# Notebook: an 82-Residue Minibinder against a Bacillaceae Response Regulator

The target is a response regulator transcription factor from Bacillaceae, possibly one domain of the full protein. Proteins of this family help bacteria switch genes on and off in response to signals. Every structure and outcome below is a model's prediction, and none has been tested at the bench.

Target sequence: MIAEESAMLNTTECLIVHMIANELPNKVIAAELNYSQRMVEYHINKISRKLNVHTRVGIIVKAYENNILHKKNATL

Starting binder sequence: QDLLDRFIAIAVAVVRSEPDPSRARHEFRRRLREAGLGGASPGALSPPQILFMVRMLVRRRPDLSDAAAAREARRILERLQQ

The two are predicted to dock like this:
């Protein structure tokens, strides 16, 4: 059975989306959050599945559609 | 949240005193331990996540006072939780 997709991101996932919108590479995201790069990849893959997208650009487009990002708060 | 506000206030002070992100992360951990907050959870975001949020805010709005920056950081966190 395929796991159900969800557009509901938790707070950490929303923060990572904002970091992606700020064009931070995974290495920098990992350093900022005290994660391994593999952990960052895991979270990004989970975000992609929840948003039903395949790329970092796709994440950002879908995040705007779902009101995770807004024009005035794309940066923190 | 009284506890979250304490984490944010410390994060604002650290970001202002330590522009280098690596040094700021070390200093933040140190100050949290000294304040007795080393094992405390501030809520939905971890301490490193709070520090990152505050750094981005202070970089975007260097004109804000520490108190105003803390208030704005609190509002950003509330938006992230909706």
């Amino acid at each position: 059975m395929i796991a159900e997709e969800s557009a509901m991101l938790n707070t950490t996932e929303c923060l990572i989306v904002h970091m992606i919108a700020n064009e931070l590479p995974n290495k920098v995201i990992a350093a900022e959050l005290n994660y391994s790069q593999r952990m960052v990849e895991y979270h990004i893959n989970k975000i992609s599945r929840k948003l039903n997208v395949h790329t970092r650009v796709g994440i950002i487009v879908k995040a705007y559609e779902n009101n995770i990002l807004h024009k005035k708060n794309a940066t923190l | 949240q009284d506890l979250l506000d304490r984490f944010i206030a410390i994060a604002v002070a650290v970001v202002r005193s330590e522009p280098d992100p690596s040094r700021a992360r070390h200093e933040f951990r140190r100050r949290l331990r000294e304040a007795g907050l080393g094992g405390a959870s501030p809520g939905a975001l971890s301490p490193p996540q709070i520090l990152f949020m505050v750094r981005m805010l202070v970089r975007r709005r260097p004109d804000l006072s520490d108190a105003a920056a803390a208030r704005e950081a609190r509002r950003i966190l509330e938006r992230l939780q909706q």

The site lies mostly on target helices, with T11, T12, C14, L15, H18 and M19 along one stretch and A31, E32 and L33 on another. Loop residues M8, L24, N34 and L76 complete it. It is largely greasy, with polar threonines at one side and one acidic residue, E32. The starting design is the first incumbent, and the model cannot place it reliably on the target, so its contacts are unknown.

## 1. L45->R

The edit replaces a leucine in a binder loop with arginine. Computed binding goes down, and the incumbent stays. Neither version has a dependable placement, so there are no contacts to compare. One possible reason is that a long, charged side chain suits a largely greasy site less well than leucine does.

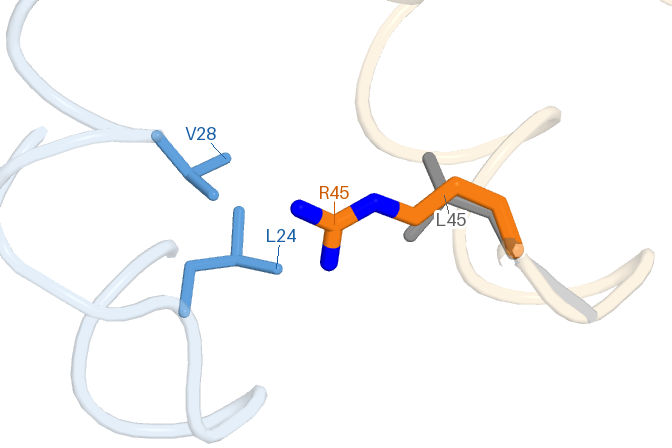
Close-up of L45->R, old side chain gray, new one orange and target residues blue (L24 and V28), with the old binder laid onto the new pose. Dashes in these pictures mark polar contacts in a single prediction; the text goes by what most predictions agree on, which may be fewer bonds.

## 2. R60->A

Position 60 is on the binder's helix 3, and this edit cuts a long, positively charged side chain back to a methyl group. The mutant loses some computed binding, so R60 stays. The pose is again uncertain on both sides of the comparison. Alanine gives up the arginine's charge and reach, which may matter, but no contact is available to show it.

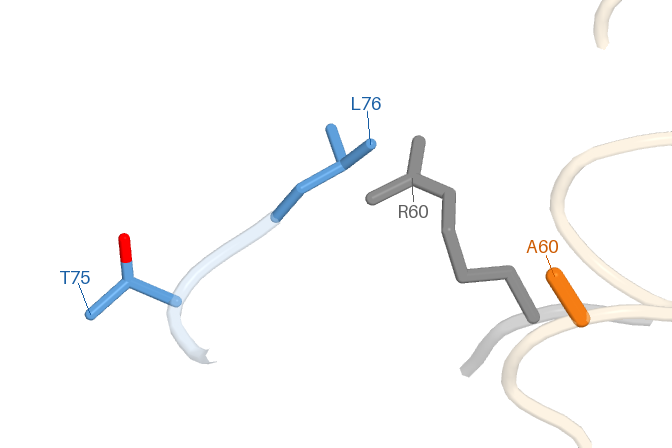
Close-up of R60->A, with target residues T75 and L76 drawn.

## 3. F52->L

Also on helix 3, F52 becomes leucine, which is still greasy but has no aromatic ring. Computed binding drops, and the edit is not carried forward. With no reliable pose before or after, the contacts cannot explain the drop. The loss of the flat ring is a plausible cause.

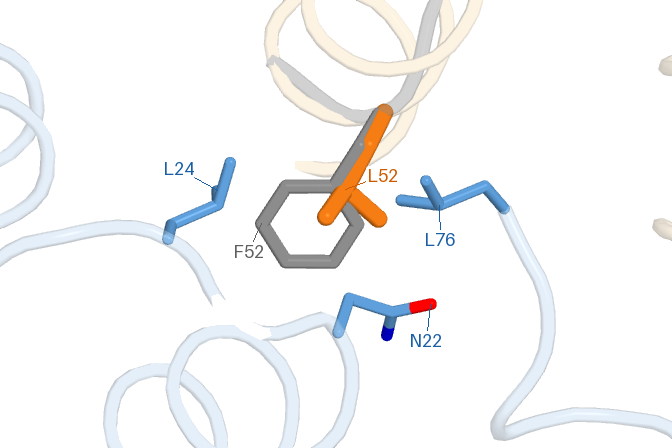
Close-up of F52->L, with target residues N22, L24 and L76 drawn and the old binder laid onto the new pose.

## 4. F52->Y

The same phenylalanine now becomes tyrosine, which keeps the ring and adds a hydroxyl. Computed binding goes up by a large margin, and this mutant becomes the incumbent. The model now places the binder with confidence. Y52 lies against the target's L15, H18, M19, L24 and E32, and it hydrogen-bonds to H18. The likely reason is that tyrosine offers a ring to the greasy residues and a polar group to the polar ones.

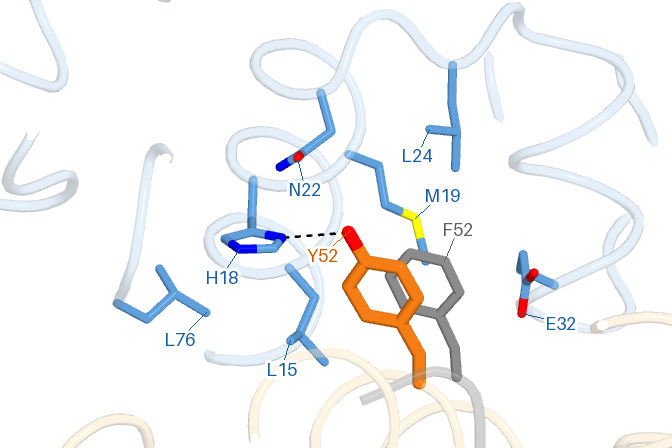
Close-up of F52->Y, with target residues L15, H18, M19, N22, L24, E32 and L76 drawn.

## 5. R25->K with R60->E

Two edits come together: R25 on helix 2 becomes lysine, and R60 on helix 3 becomes glutamate. Computed binding falls sharply, and the incumbent holds. In the incumbent, R25's side chain hydrogen-bonds to the backbone of the target's A31, rests against A31 and E32, and forms a salt bridge with E32. K25 keeps the bond to A31's backbone and gains one to N34, but the salt bridge is gone. Position 60 touches T75 either way, although its charge is reversed. The lost salt bridge is a reasonable suspect, but the pair cannot show how much each edit contributes.

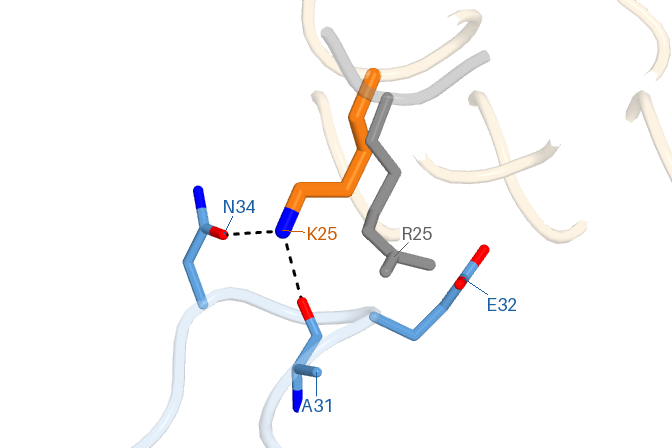
Close-up of R25->K, with target residues A31, E32 and N34 drawn.

## 6. Q49->P with M53->I

Both edits are on helix 3: Q49 becomes proline and M53 becomes isoleucine. Computed binding goes up, and the incumbent now carries both. Q49 hydrogen-bonds to the target's T12 and sits on L15 and L33. P49 loses the hydrogen bond but keeps both leucines. M53 touches L76, whereas I53 turns up against L15. Nearby, the binder's P48 gains contact with N34, while L80 loses its contact with T11. Greasy contact around L15 may be worth more here than the lost hydrogen bond, though the two edits cannot be credited separately.

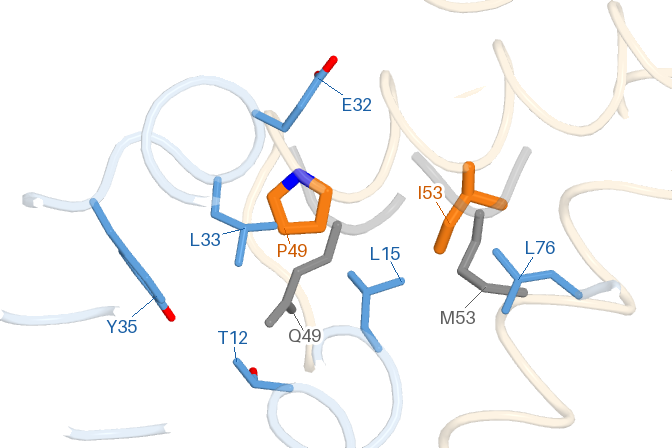
Close-up of Q49->P and M53->I, with target residues T12, L15, E32, L33, Y35 and L76 drawn.

## 7. Y52->F with R60->H

This mutant takes the hydroxyl off Y52 and swaps R60 for histidine. Computed binding falls steeply, and both edits are dropped. In the incumbent, Y52 covers the target's L15, M19, L24 and E32, while R60 touches T75 and hydrogen-bonds to the backbone of L76. In the mutant the model no longer finds a trustworthy placement, so those contacts cannot be traced. Losing the tyrosine's polar group may be part of the cause, but the change at R60 could contribute too.

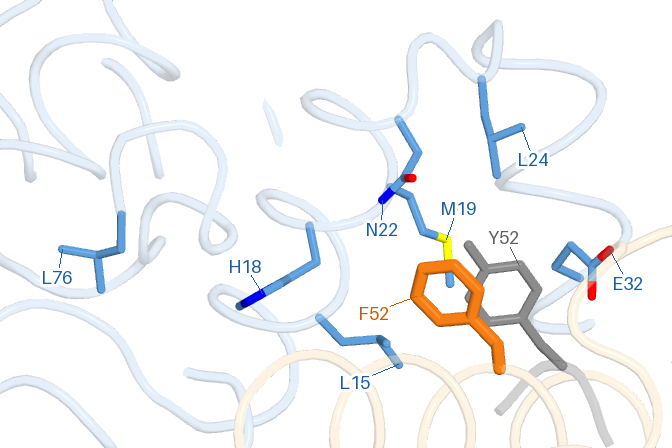
Close-up of Y52->F, with target residues L15, H18, M19, N22, L24, E32 and L76 drawn.

## 8. P48->R

P48, on helix 3, becomes arginine. Computed binding goes down by a wide margin, and the proline stays. P48 is a compact residue resting on the target's L33 and N34. R48 gives up L33, reaches E32 and N34, and hydrogen-bonds to the backbone of A31. The binder's own R25 loses its bond to that same backbone. The inference is that a second long, positive side chain crowds R25 at a spot it already fills.

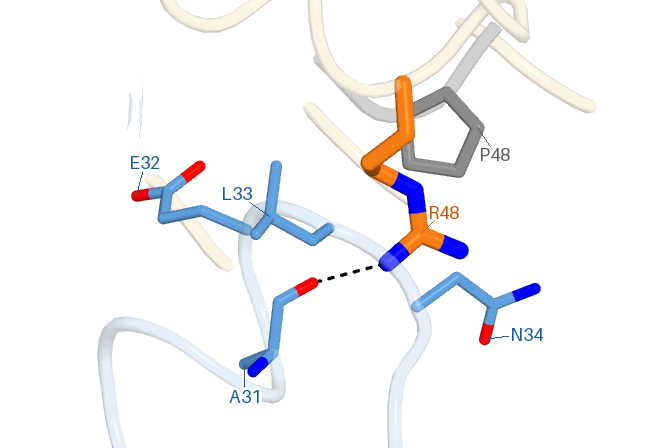
Close-up of P48->R, with target residues A31, E32, L33 and N34 drawn.

## 9. Y52->W

Here Y52 becomes tryptophan, a larger aromatic with a double ring. The mutant lands far below the incumbent in computed binding. Yet W52 keeps all of the tyrosine's neighbors, L15, M19, L24 and E32, and adds N22 and L76. Elsewhere the binder's A44 gains contact with T11, while L80 loses a hydrogen bond from its backbone to T11. The contact list therefore does not explain the fall. Sheer size is one candidate, since the bulkier ring may fit only at a cost the list does not show.

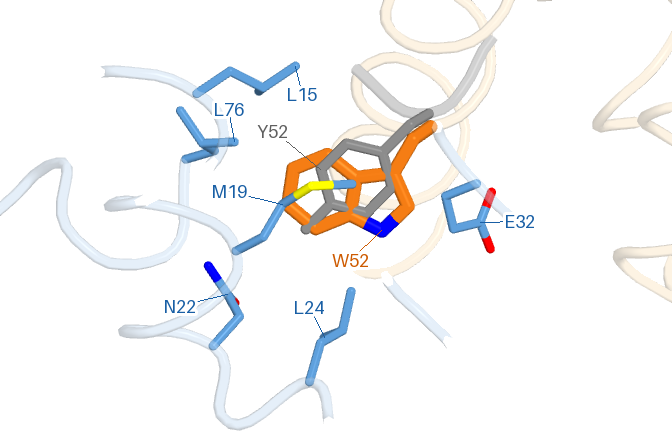
Close-up of Y52->W, with target residues L15, M19, N22, L24, E32 and L76 drawn.

## 10. S17->A

S17 on helix 1 loses its hydroxyl and becomes alanine. Computed binding hardly moves, and the incumbent stays as it is. Neither side chain has a lasting contact with the target, which fits the flat result.

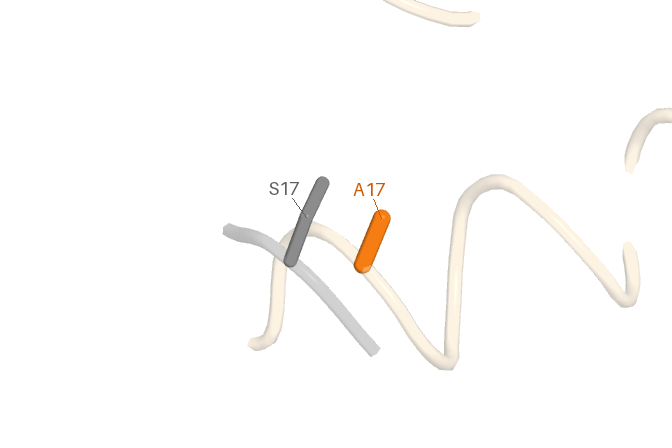
Close-up of S17->A, with no target residue close enough to be drawn.

## 11. I76->Y

On helix 4, I76 becomes tyrosine, which is larger and partly polar. Computed binding goes down, and the isoleucine remains. Both side chains rest on the target's L76. The mutant even gains contacts, from the binder's A44 to T11, L45 to T12 and M56 to L76, though L80's backbone loses its hydrogen bond to T11. These changes point in different directions and do not settle the matter. Tyrosine's extra bulk may be awkward here.

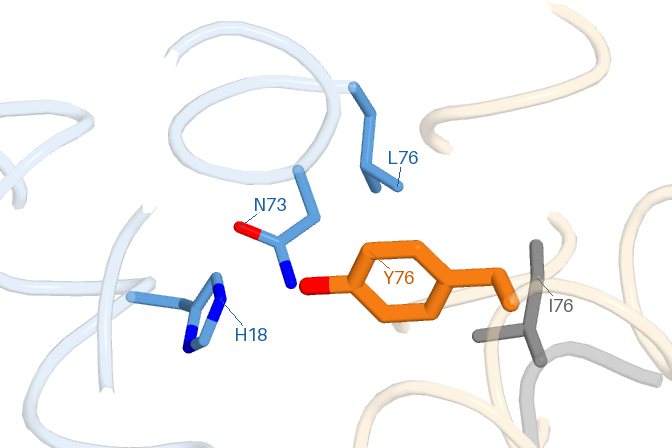
Close-up of I76->Y, with target residues H18, N73 and L76 drawn.

## 12. P47->A

P47, on helix 3, becomes alanine. Computed binding goes up, and A47 joins the incumbent. Neither residue holds a lasting contact with the target. Elsewhere, the binder's L45 gains contact with T12, and L80's backbone loses its hydrogen bond to T11. Since position 47 does not touch the target, the benefit may come from within the binder: alanine generally suits a helix better than proline does.

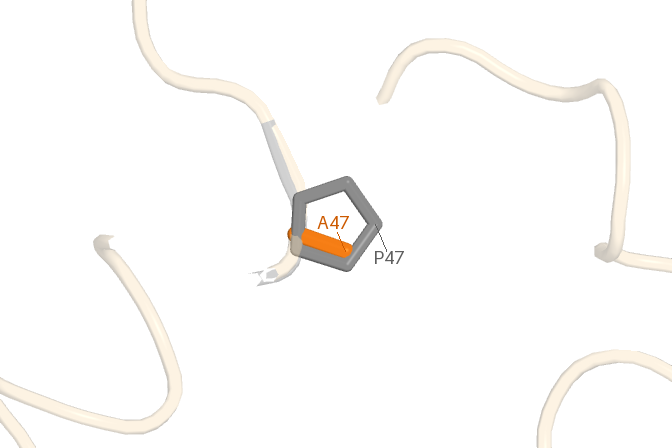
Close-up of P47->A, with no target residue close enough to be drawn.

## 13. P48->R

The arginine at position 48 returns, now alongside A47. Computed binding again drops a long way, and P48 stays. R48 hydrogen-bonds to the backbone of the target's A31 and to N34, and lies against E32 and N34, but P48's contact with L33 is lost. The binder's R25 loses both its bond to A31's backbone and its contact with A31, and P49 comes away from L15. L45 picks up L15 in exchange. As before, the new arginine seems to displace R25 rather than add to it.

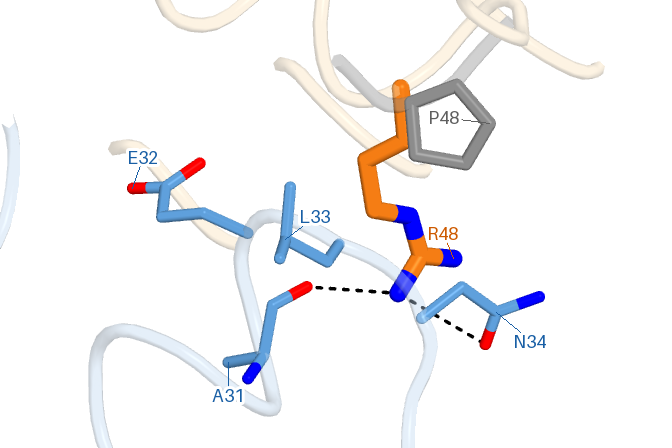
Close-up of P48->R in the A47 background, with target residues A31, E32, L33 and N34 drawn.

## 14. R25->S with R60->A

R25 becomes serine and R60 becomes alanine in one mutant. Computed binding collapses, and the incumbent is unchanged. R25 holds the backbone of A31, rests on A31 and pairs with E32, whereas R60 only grazes L76. The mutant has no dependable pose. Serine is short and uncharged, so it cannot form R25's salt bridge. That makes position 25 the likelier source of the loss, but the double edit does not prove it.

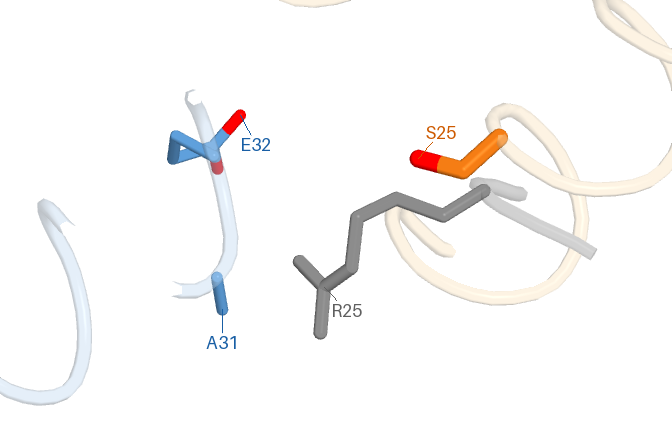
Close-up of R25->S, with target residues A31 and E32 drawn.

## 15. A24->S

A24 on helix 2 gains a hydroxyl as serine. Computed binding is about level with the incumbent, which stays. Position 24 has no lasting contact with the target in either form. The one recorded shift is elsewhere, where the binder's L80 now touches L76.

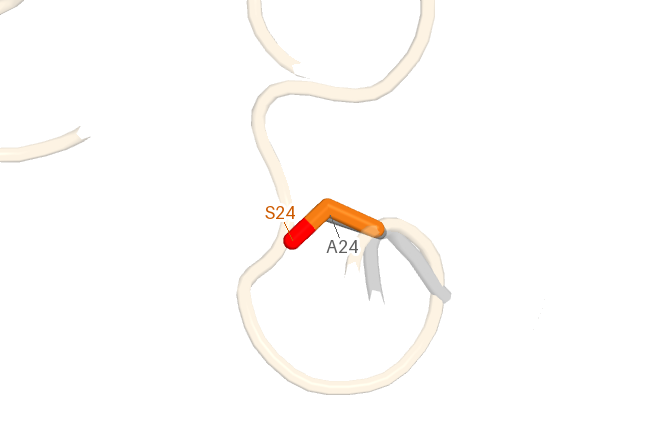
Close-up of A24->S, with no target residue close enough to be drawn.

## 16. S22->R

S22, also on helix 2, becomes a long, positively charged arginine. Computed binding stays roughly where it was, and the edit is not kept. Neither side chain makes a steady contact with the target, so even a large change in size and charge has little to act on.

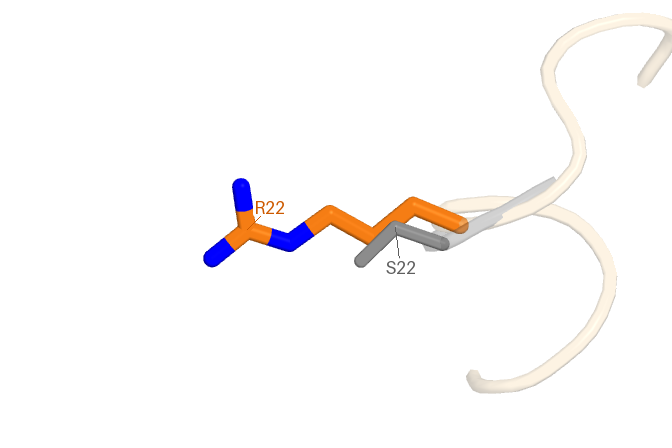
Close-up of S22->R, with no target residue close enough to be drawn.

## 17. A40->E

A40, in a binder loop, becomes negatively charged glutamate. The mutant and the incumbent are nearly equal in computed binding, and A40 remains. Position 40 does not reach the target before or after. L80 gains contact with L76, with no clear effect on the outcome.

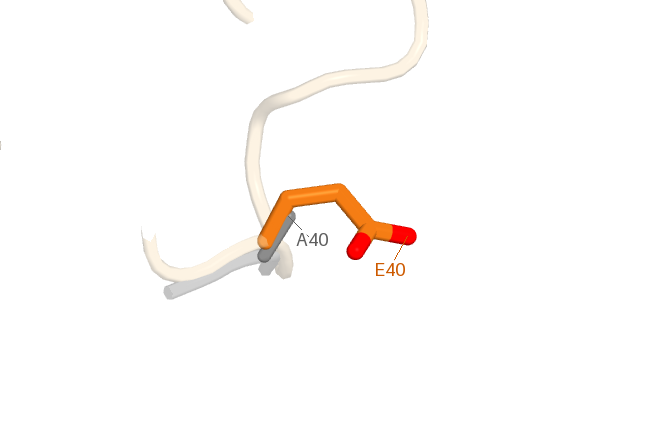
Close-up of A40->E, with no target residue close enough to be drawn.

## 18. R25->S with Y52->A

This mutant shortens two side chains: R25 to serine and Y52 to alanine. Computed binding falls drastically, and both originals stay. Lost are R25's hold on A31 and E32 and Y52's broad contact with L15, M19, L24 and E32. The model finds no reliable pose for what remains. Two small residues probably cannot replace a charged anchor and an aromatic one, though the separate costs are unknown.

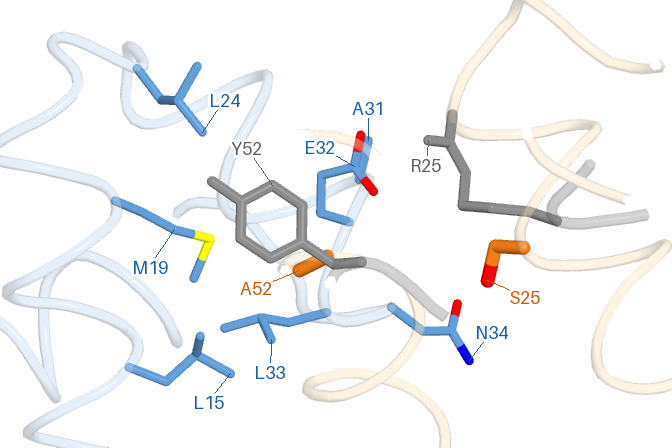
Close-up of Y52->A and R25->S, with target residues L15, M19, L24, A31, E32, L33 and N34 drawn.

## 19. L45->F

The loop leucine L45 becomes phenylalanine. Computed binding goes down heavily, and L45 stays. L45 touches the target's T11 and T12, while F45 keeps only T11. L80's backbone regains a hydrogen bond to T11, which evidently does not make up the difference. The larger, rigid ring may simply fit this spot less well than leucine.

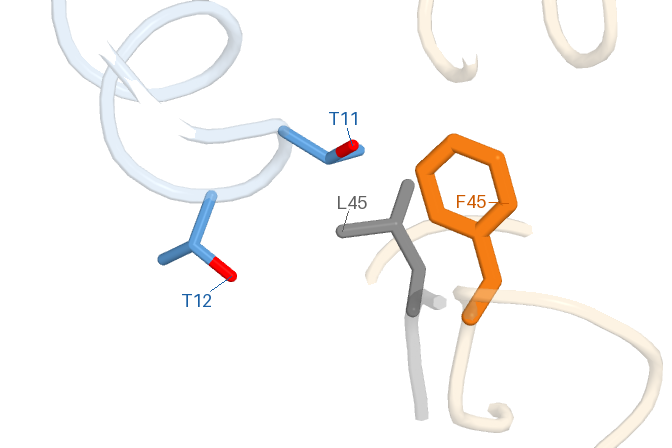
Close-up of L45->F, with target residues T11 and T12 drawn.

## The best design

The best design is the mutant from entry 12. It carries F52->Y, Q49->P, M53->I and P47->A, and its computed binding is far above that of the start.

Final binder sequence: QDLLDRFIAIAVAVVRSEPDPSRARHEFRRRLREAGLGGASPGALSAPPILYIVRMLVRRRPDLSDAAAAREARRILERLQQ

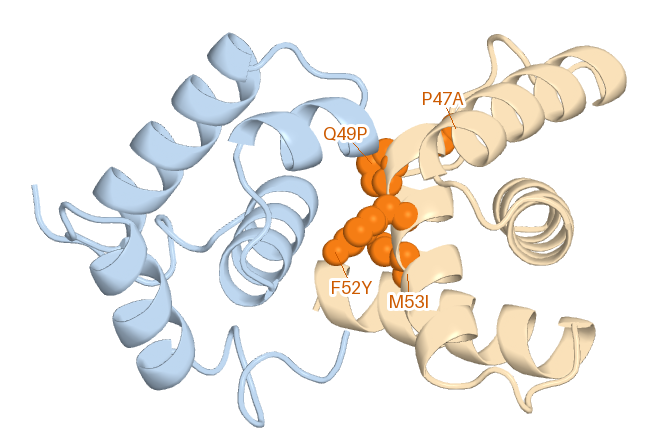
The whole final complex, target pale blue and binder pale orange, with the side chains that differ from the start as orange spheres.

## What this target wants from a binder

The predictions favor a tyrosine at binder position 52, set among the target's L15, M19, L24 and E32. Leucine does worse than phenylalanine there, tyrosine does far better, and tryptophan falls far short of tyrosine. Going back to phenylalanine or down to alanine also fails, but only alongside a second edit.

Near E32 they favor a positive charge. R25 pairs with E32 and holds the backbone of A31, and R55 forms a second salt bridge with E32. Lysine and serine at position 25 both come with large losses, always with another edit present, so the case for arginine is strong but not isolated.

Beside these anchors, compact greasy residues seem to suit the site: P48 on L33 and N34, P49 on L15 and L33, and I53 on L15. The gain from P49 and I53 is shared between them. Arginine at 48 is best avoided, having failed badly twice. Leucine is favored at 45, against T11 and T12, over both arginine and phenylalanine, and isoleucine at 76, against L76, over tyrosine.

Position 60 is less certain. Alanine there costs some computed binding in the starting design, and its other edits were never tried alone. Positions 17, 22, 24 and 40 make no lasting contact and tolerate the changes tried. Position 47 makes none either, yet alanine helps there, a reminder that a residue can matter without touching the target.